Student: The target is ATP-dependent (S)-NAD(P)H-hydrate dehydratase from Saprolegniaceae.

Target sequence: MDPKVLVPSLSYDKHKGQYGKVGIVGGCVEYTGAPYYAGISALKTGADLCHVFCAPDAAIPIKCYSPELIVHPFLSPFLVTNVTSVLGRLDALVVGPGLGRDPDILDAAKTIIGAAKARQLPLVLDGDALFLVSTDLSLVHGYEQAILTPNIMEYTRLCVSLGLLDTLDLTQAATLPPQLVAAKLGHVTVLQKGHVDVVSDGVATTEQASQGCPRRCGGQGDVRAGRQHWNIPRMACRATLVRLIAIHDRDSRSTPRKPPATVAAPVSALCLAALGGSLLTRESARLAFATHGRATTTPDLIASIPTAFGTLFDS

Starting minibinder: MTRLEKVQKIASIVEILLRAIGGSKEDIKELYREYREYRDDPENEEFYKKLMELIERLVSKIKKALS

Folding the sequences together gives this model.
């Protein structure tokens, strides 16, 4: 199944807002870079607007990184109602980049997740949002508009929380298929990232194996070491798939015209978006590595996104 | 609007004011913890009383700064 079918043709008839409005929930005083990278990556895939909802004391640093982001300093228990009032303007939401584990920030994130579900807003959960889900599975159980993007440690925690493992054994968790985990969560979509990316909604399972960047392969499975350096390519993946979801959701709401006749498989739109995000991230990393070699950084990968997107989805 | 929603809105105004006047981050975090307890037991008047006392102190501080 080709994720290209989710991407509409470019047209001079399109206005601002037609290519997707995305939100990023994350950013605390310690972790301001991750929400910036997620937001700017979404814009580089062609999203029209990107909102960042961060802790009050994280807002100035994030805004200083780029004027292109609309930064909302309302990620706190008292201010979170200022976030939930904006959710109606969004086509998709990412929760997790630089979220941290401060109980007050996590409490606000729970409120935002609940409000997004009430609006049927497509939701991508990554990083510390997956830690939060592991403490309260009801946050996502049965919400089929959710995509979870765990690394091996986050996947292992989910497996323990679901009763599939007794202890945090990464080797045993790796033997549990994402299809089982997605089904036990009530048919959410799970993108298990690794050497081979595996996507499942508990009904269908797809694997994506393509050469990316050796830096992406190195250290991707070790959450405890170098987390900021090698986690950033995965943040670009999350932003990309949120953009692909936002495009699909907007097109579905704006016209009753059926999709192209070639979209026929049992693979859901969210699974296609996850595959598209995986493909785009790996191609962007490949292009960046071809230019920069061992010196490849997250900004280099992000700069390659427009070219990779055009190659994969525009023709 | 529920009583809990009204209290949360008043608390949001208090947070904005505290941050604007350079209030303690530790004081704000204590309010968050007490709000979570209030949310779980809304019959407990302790948070409401603390919030009202804090408002009175903030008003007094603003009046002093303007005089």
């Amino acid at each position: 199944m080709d994720p290209k079918v989710l991407v509409p043709s470019l047209s001079y008839d399109k206005h601002k807002g037609q290519y997707g409005k995305v939100g990023i929930v994350g950013g605390c005083v310690e972790y301001t870079g991750a929400p910036y990278y997620a937001g700017i990556s979404a814009l580089k895939t062609g999203a029209d607007l990107c909102h960042v909802f961060c802790a009050p004391d994280a807002a100035i640093p994030i805004k200083c990184y780029s004027p292109e982001l609309i930064v909302h300093p309302f990620l706190s228990p008292f201010l979170v109602t200022n976030v939930t009032s904006v959710l109606g303007r969004l086509d998709a939401l990412v929760v997790g980049p630089g979220l941290g584990r401060d109980p007050d920030i996590l409490d606000a994130a729970k409120t935002i997740i609940g409000a997004a579900k009430a609006r049927q807003l497509p939701l991508v959960l990554d990083g510390d949002a997956l830690f939060l889900v592991s403490t309260d599975l009801s946050l996502v159980h049965g919400y089929e508009q959710a995509i979870l993007t765990p690394n091996i440690m986050e996947y292992t925690r989910l497996c323990v929380s679901l009763g599939l493992l007794d202890t945090l054994d990464l080797t045993q968790a790796a033997t549990l298929p994402p299809q089982l985990v997605a089904a036990k969560l009530g048919h959410v979509t799970v993108l298990q990232k690794g050497h081979v990316d595996v996507v499942s909604d508990g009904v269908a399972t797809t694997e994506q194996a393509s050469q990316g960047c050796p830096r992406r392969c190195g250290g991707q499975g070790d959450v405890r070491a170098g987390r900021q350096h090698w986690n950033i390519p995965r943040m670009a993946c999350r932003a990309t798939l949120v953009r692909l979801i936002a495009i699909h959701d907007r097109d579905s709401r704006s016209t009753p015209r059926k999709p192209p006749a070639t979209v026929a498989a049992p693979v859901s739109a969210l699974c296609l978006a996850a595959l598209g995000g995986s493909l785009l991230t790996r191609e962007s990393a490949r292009l960046a590595f071809a230019t920069h070699g061992r010196a490849t950084t997250t900004p280099d990968l992000i700069a390659s996104i427009p070219t990779a997107f055009g190659t994969l989805f525009d023709s | 609007m529920t009583r809990l929603e009204k209290v949360q809105k008043i608390a949001s105004i208090v947070e904005i004011l505290l941050r604007a006047i350079g209030g303690s981050k530790e004081d704000i975090k204590e309010l968050y913890r007490e709000y979570r307890e209030y949310r779980d037991d809304p019959e407990n008047e302790e948070f409401y009383k603390k919030l009202m006392e804090l408002i009175e102190r903030l008003v007094s501080k603003i009046k002093k700064a303007l005089s």

Tutor: Every structure, gain, loss and neutral effect described here is computed, not measured.

Student: What does Lys29Arg/Leu31Tyr do to the starting binder?

Tutor: On the binder's second helix, Lys29 forms salt bridges with target Asp102 and Asp104, while Leu31 rests against target Phe78. Predicted binding is far weaker, and no reliable complex emerges. Tyrosine may crowd the target's ring, but either mutation could be responsible.

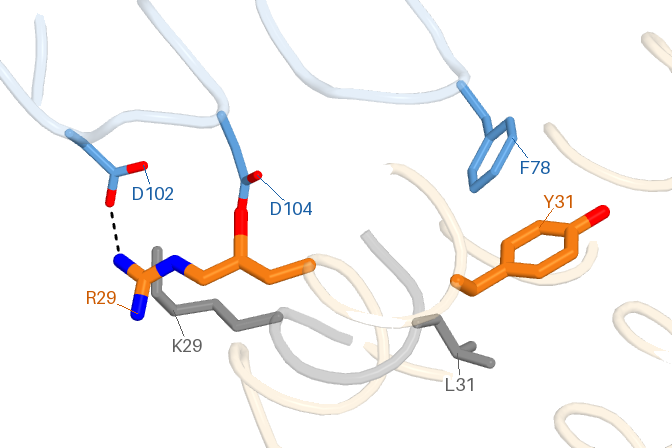
Lys29Arg/Leu31Tyr near target Phe78, Asp102 and Asp104, with old side chains gray, new ones orange and target residues blue. The close-ups each come from a single predicted structure, whose polar contacts are dashed; the description keeps to bonds found in a majority of the models.

Student: What about Ala11Ile/Glu15Gln?

Tutor: Both original residues touch target Phe78 from the first helix; Glu15 also meets target Leu79 and hydrogen-bonds to target Ser76. The pair brings a large predicted loss, leaving the binder's placement uncertain. Isoleucine may be too bulky, or glutamine a poorer partner for the serine hydroxyl.

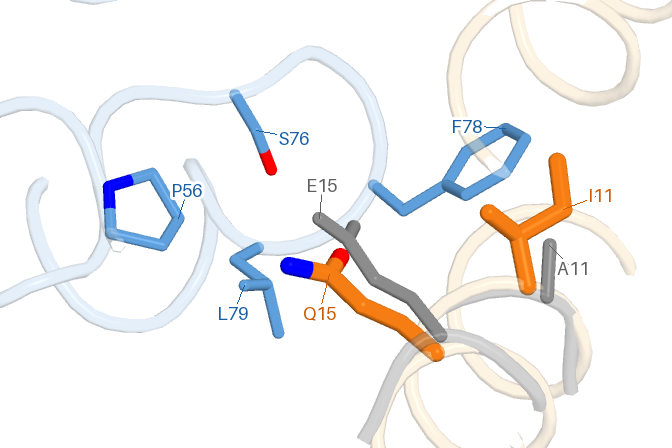
Ala11Ile/Glu15Gln with target Pro56, Ser76, Phe78 and Leu79.

Student: And Arg19Tyr/Tyr32Met?

Tutor: Binder Arg19 lies against target Pro56, and binder Tyr32 spans target Ser76, Pro77, Phe78 and Asp104. This comes out far behind in the prediction, without a dependable arrangement. Flexible methionine may be a poor substitute for a broad, flat ring, though its effect isn't isolated.

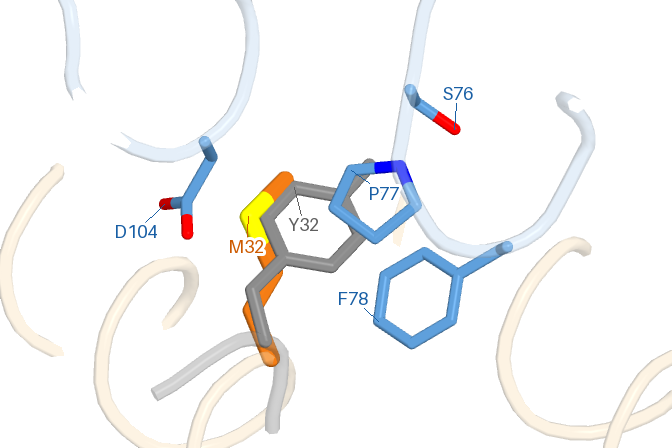
Tyr32Met with target Ser76, Pro77, Phe78 and Asp104.

Student: How does Ile13Lys/Lys25Gln fare?

Tutor: Binder Ile13 has no steady target contact, while Lys25 pairs with target Asp57. The change is predicted to be harmful. Neither new residue holds the target, binder Gln8 loses its hydrogen bond to target Pro77, and binder Phe47 leaves target Phe78. Removing the salt bridge may contribute, or Lys13 may disturb the binder's own packing.

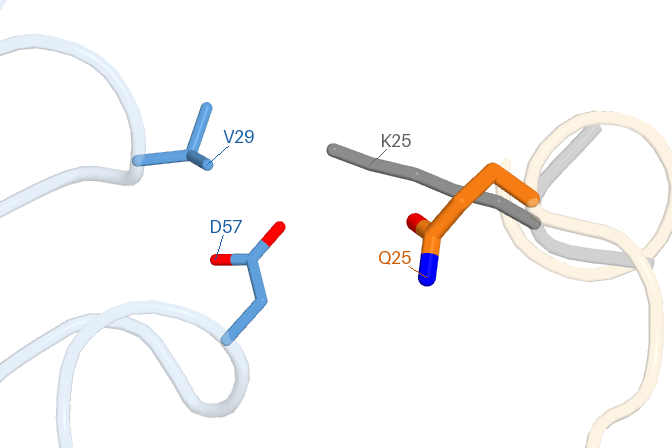
Lys25Gln with target Val29 and Asp57.

Student: What happens with Lys29Arg/Tyr35Ser?

Tutor: Binder Lys29 bridges target Asp102 and Asp104, and Tyr35 leans on target Phe78. This is expected to be a much weaker binder, with no trustworthy placement. Serine probably leaves Phe78 less covered. Arginine at 29 has now appeared in two large losses, but never alone.

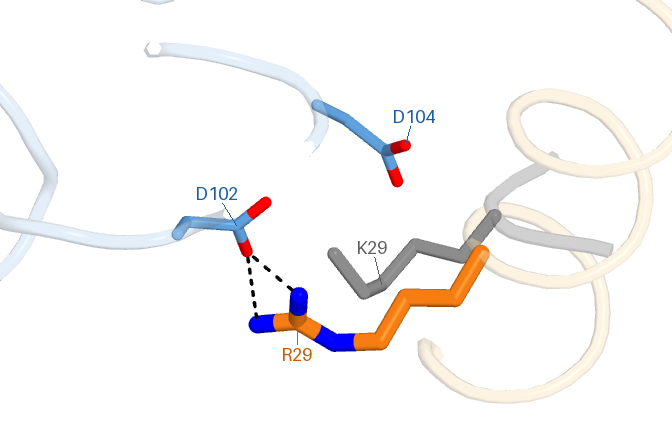
Lys29Arg with target Asp102 and Asp104.

Student: And Glu15Asn/Tyr32Phe?

Tutor: Both original residues contact target Ser76 and Phe78, with Glu15 supplying the hydrogen bond to the serine. Predicted binding is far weaker, and the complex is unresolved. Asparagine may be too short to reach that partner. The starting design remains the current lead.

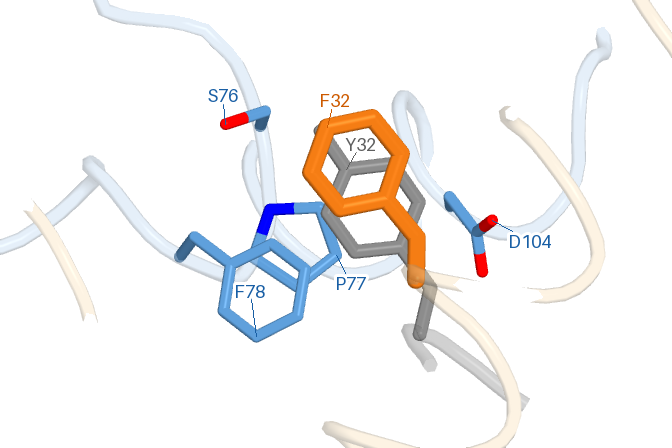
Tyr32Phe with target Ser76, Pro77, Phe78 and Asp104.

Student: What does Lys6Gln/Asp27Glu do?

Tutor: These binder residues, on the first and second helices, have no lasting target contacts. The pair is predicted to be helpful and joins the current lead. Neither replacement engages the target, and binder Ser12 loses its packing against target Phe78, so the contacts don't explain the gain.

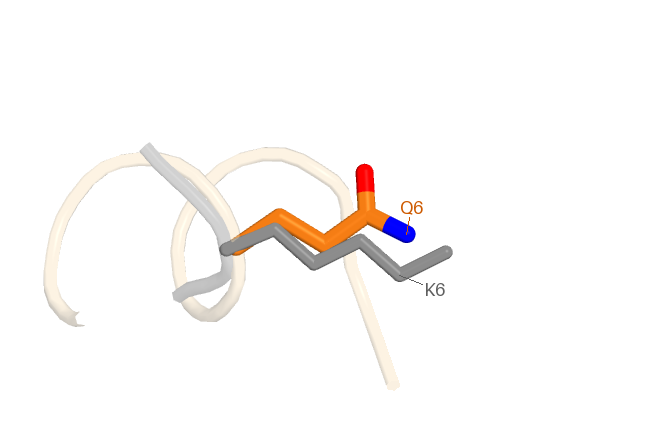
Lys6Gln, with no target residue close enough to draw.

Student: How about Ala11Ser/Arg39Phe?

Tutor: Binder Ala11 touches target Phe78, and Arg39 forms a salt bridge with target Asp107. The predicted loss against the current lead is large, with no credible bound structure. Phenylalanine cannot replace the charge pairing, and serine's hydroxyl may sit poorly against the target's ring.

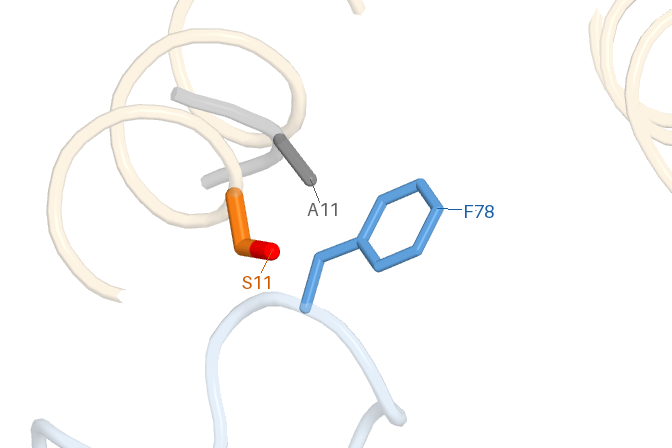
Ala11Ser with target Phe78.

Student: And Tyr32Lys/Arg39Gln?

Tutor: Binder Tyr32 covers the target's Ser76 to Phe78 loop and Asp104, while Arg39 pairs with target Asp107. The variant falls far behind in the prediction and cannot be placed reliably. Giving up a ring and a salt bridge together probably costs too much.

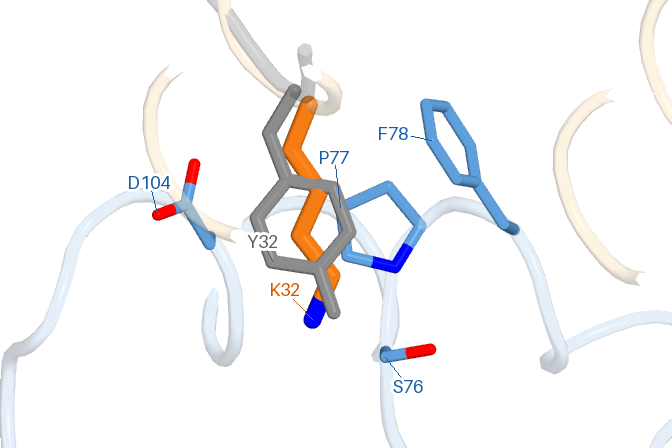
Tyr32Lys with target Ser76, Pro77, Phe78 and Asp104.

Student: What about Ile16Val/Arg39Gln?

Tutor: Binder Ile16 nestles against target Leu79, and Arg39 again starts out paired with target Asp107. Predicted binding is weaker. The shorter valine only grazes Leu79 and neutral glutamine finds no steady partner, losses that seem to outweigh binder Ser12 regaining target Phe78.

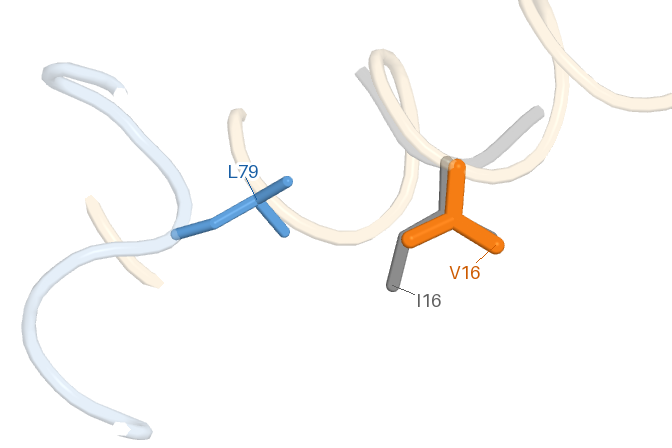
Ile16Val with target Leu79.

Student: How does Gln8Ser/Arg19Glu turn out?

Tutor: Binder Gln8 hydrogen-bonds to the target's Pro77 backbone and touches its Thr81; binder Arg19 rests on target Pro56. The pair is predicted to be very harmful. Ser8 bonds to the backbone of target Phe78 instead, and Glu19 holds nothing. Binder Glu15 loses its bond to target Ser76, and both it and Ile16 leave target Leu79, suggesting that the first helix shifts.

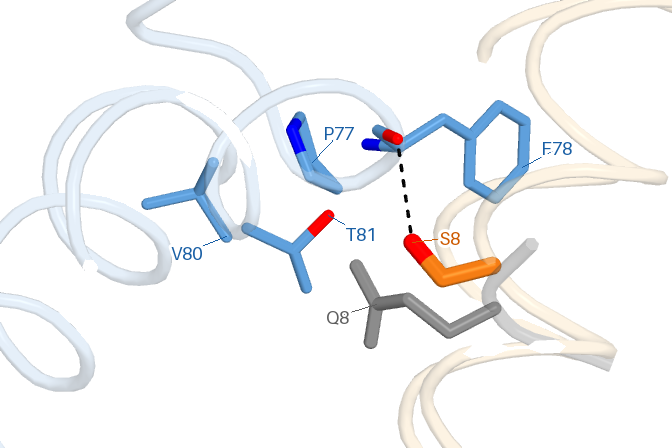
Gln8Ser with target Pro77, Phe78, Val80 and Thr81.

Student: And Gln8Arg/Ala11Asp?

Tutor: Binder Gln8 meets target Pro77 and Thr81, and Ala11 meets target Phe78. A large predicted loss follows, with the binding geometry in doubt. Burying aspartate's charge against a nonpolar ring is a plausible cause, although arginine could also disrupt the backbone hydrogen bond.

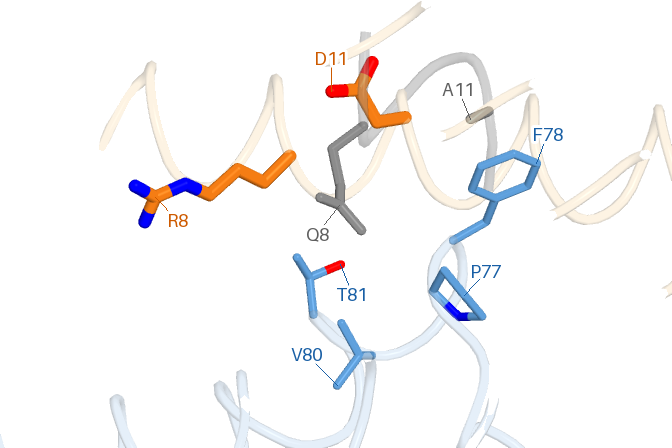
Gln8Arg/Ala11Asp with target Pro77, Phe78, Val80 and Thr81.

Student: What does Tyr32Phe/Tyr35Trp do?

Tutor: Both binder tyrosines touch target Phe78, and Tyr32 also reaches target Ser76, Pro77 and Asp104. This comes out ahead in the prediction and becomes the current lead. The new rings keep those contacts, and binder Ser12 returns to Phe78. Tryptophan may offer more nonpolar surface, though neither mutation is isolated. The hydroxyl at 32 looks dispensable, which points to Glu15Asn in the earlier Tyr32Phe trial.

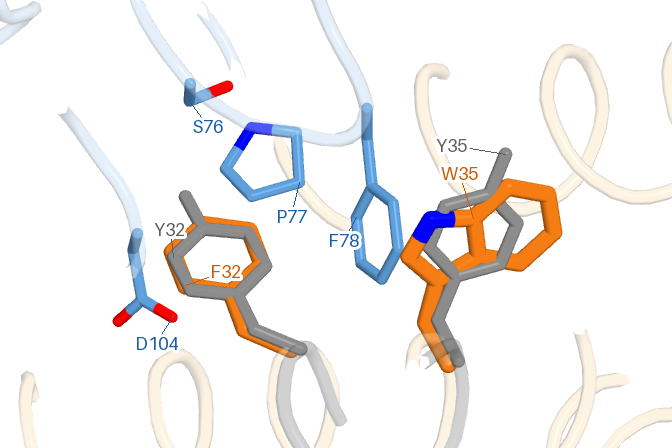
Tyr32Phe/Tyr35Trp with target Ser76, Pro77, Phe78 and Asp104.

Student: How about Ser12Ala/Arg19Phe?

Tutor: Binder Ser12 sits against target Phe78, and Arg19 against target Pro56. The variant is expected to be a much weaker binder. Ala12 keeps its contact, but Phe19 does not. Binder Glu15 and Ile16 lose target Leu79, and binder Phe32 loses target Ser76. Arginine's long, flexible chain may help seat the first helix.

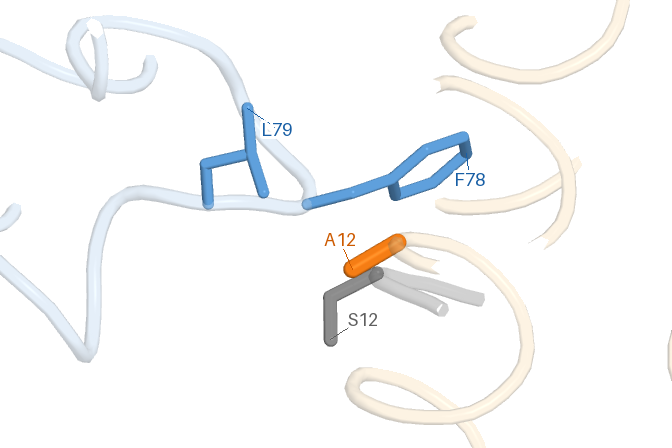
Ser12Ala with target Phe78 and Leu79.

Student: And Glu15Ala/Leu31Ile?

Tutor: Binder Glu15 engages target Ser76, Phe78 and Leu79, while binder Leu31 also flanks Phe78. Predicted binding is far weaker, with no convincing complex. Alanine cannot make the side-chain hydrogen bond, and isoleucine's different branching may fit the ring less well.

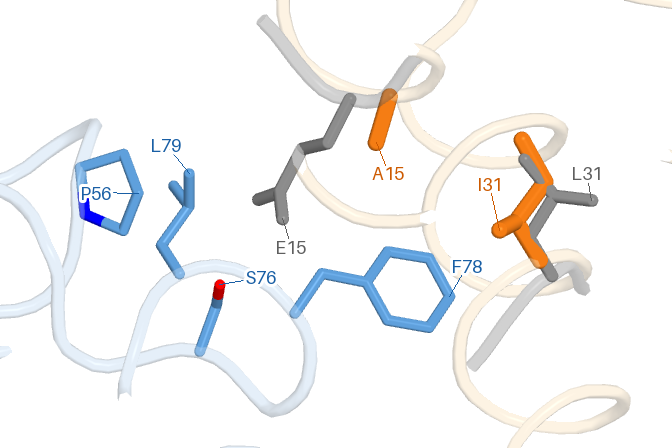
Glu15Ala/Leu31Ile with target Pro56, Ser76, Phe78 and Leu79.

Student: What happens with Ala11Gly/Phe47Lys?

Tutor: Binder Ala11 and third-helix Phe47 both contact target Phe78. The result is a predicted gain, and both mutations enter the current lead. Gly11 only brushes Phe78, Lys47 has no steady target contact, and binder Phe32 loses target Ser76. These contacts don't explain the improvement, though glycine might give the ring room to settle.

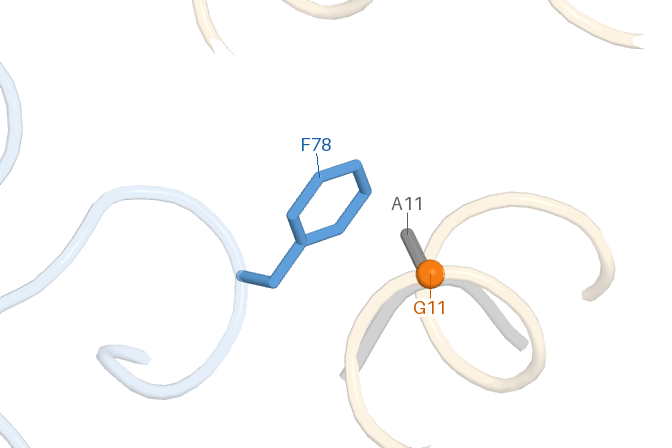
Ala11Gly with target Phe78.

Student: And Ser12Ala/Glu37Leu?

Tutor: Binder Ser12 now just skims target Phe78 and Leu79, and Glu37 has no regular target partner. The pair is predicted to be harmless, with about the same binding, and is not carried forward. Ala12 rests against Phe78. Its apparent tolerance suggests that Arg19Phe drove the loss in the earlier Ser12Ala trial.

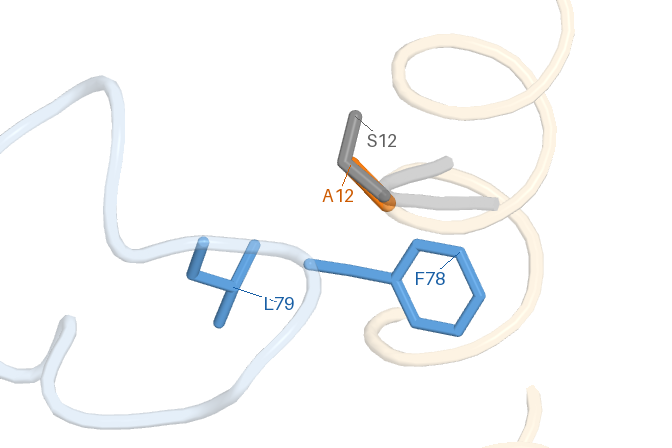
Ser12Ala with target Phe78 and Leu79.

Student: Which design is best overall?

Tutor: The one carrying Lys6Gln/Ala11Gly/Asp27Glu/Tyr32Phe/Tyr35Trp/Phe47Lys. Its interface is confidently modelled, and its predicted binding is far stronger than the starting design's.

Final sequence: MTRLEQVQKIGSIVEILLRAIGGSKEEIKELFREWREYRDDPENEEKYKKLMELIERLVSKIKKALS

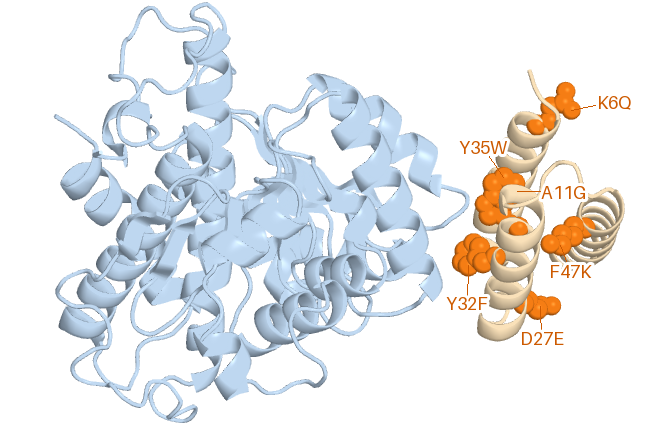
The final complex, with the target pale blue, the binder pale orange and side chains that differ from the start as orange spheres.

Student: So what does this target want from a binder?

Tutor: The predictions favor a nonpolar cradle for target Phe78, built from binder Leu31 and aromatic rings at 32 and 35, with a tiny residue at 11. Along the first helix, they favor Gln8 bonding to the target's Pro77 backbone, Glu15 bonding to target Ser76, Ile16 against target Leu79 and Arg19 against target Pro56. On the second, positive Lys29, Arg36 and Arg39 complement the target's acidic Asp102, Asp104 and Asp107.

Because mutations come in pairs, individual preferences remain inferences, and binder Arg36 is never varied. Still, the predictions argue against bulk or polarity at binder position 11, removing the rings at 32 or 35, replacing Glu15 or Arg19, and neutralizing Arg39.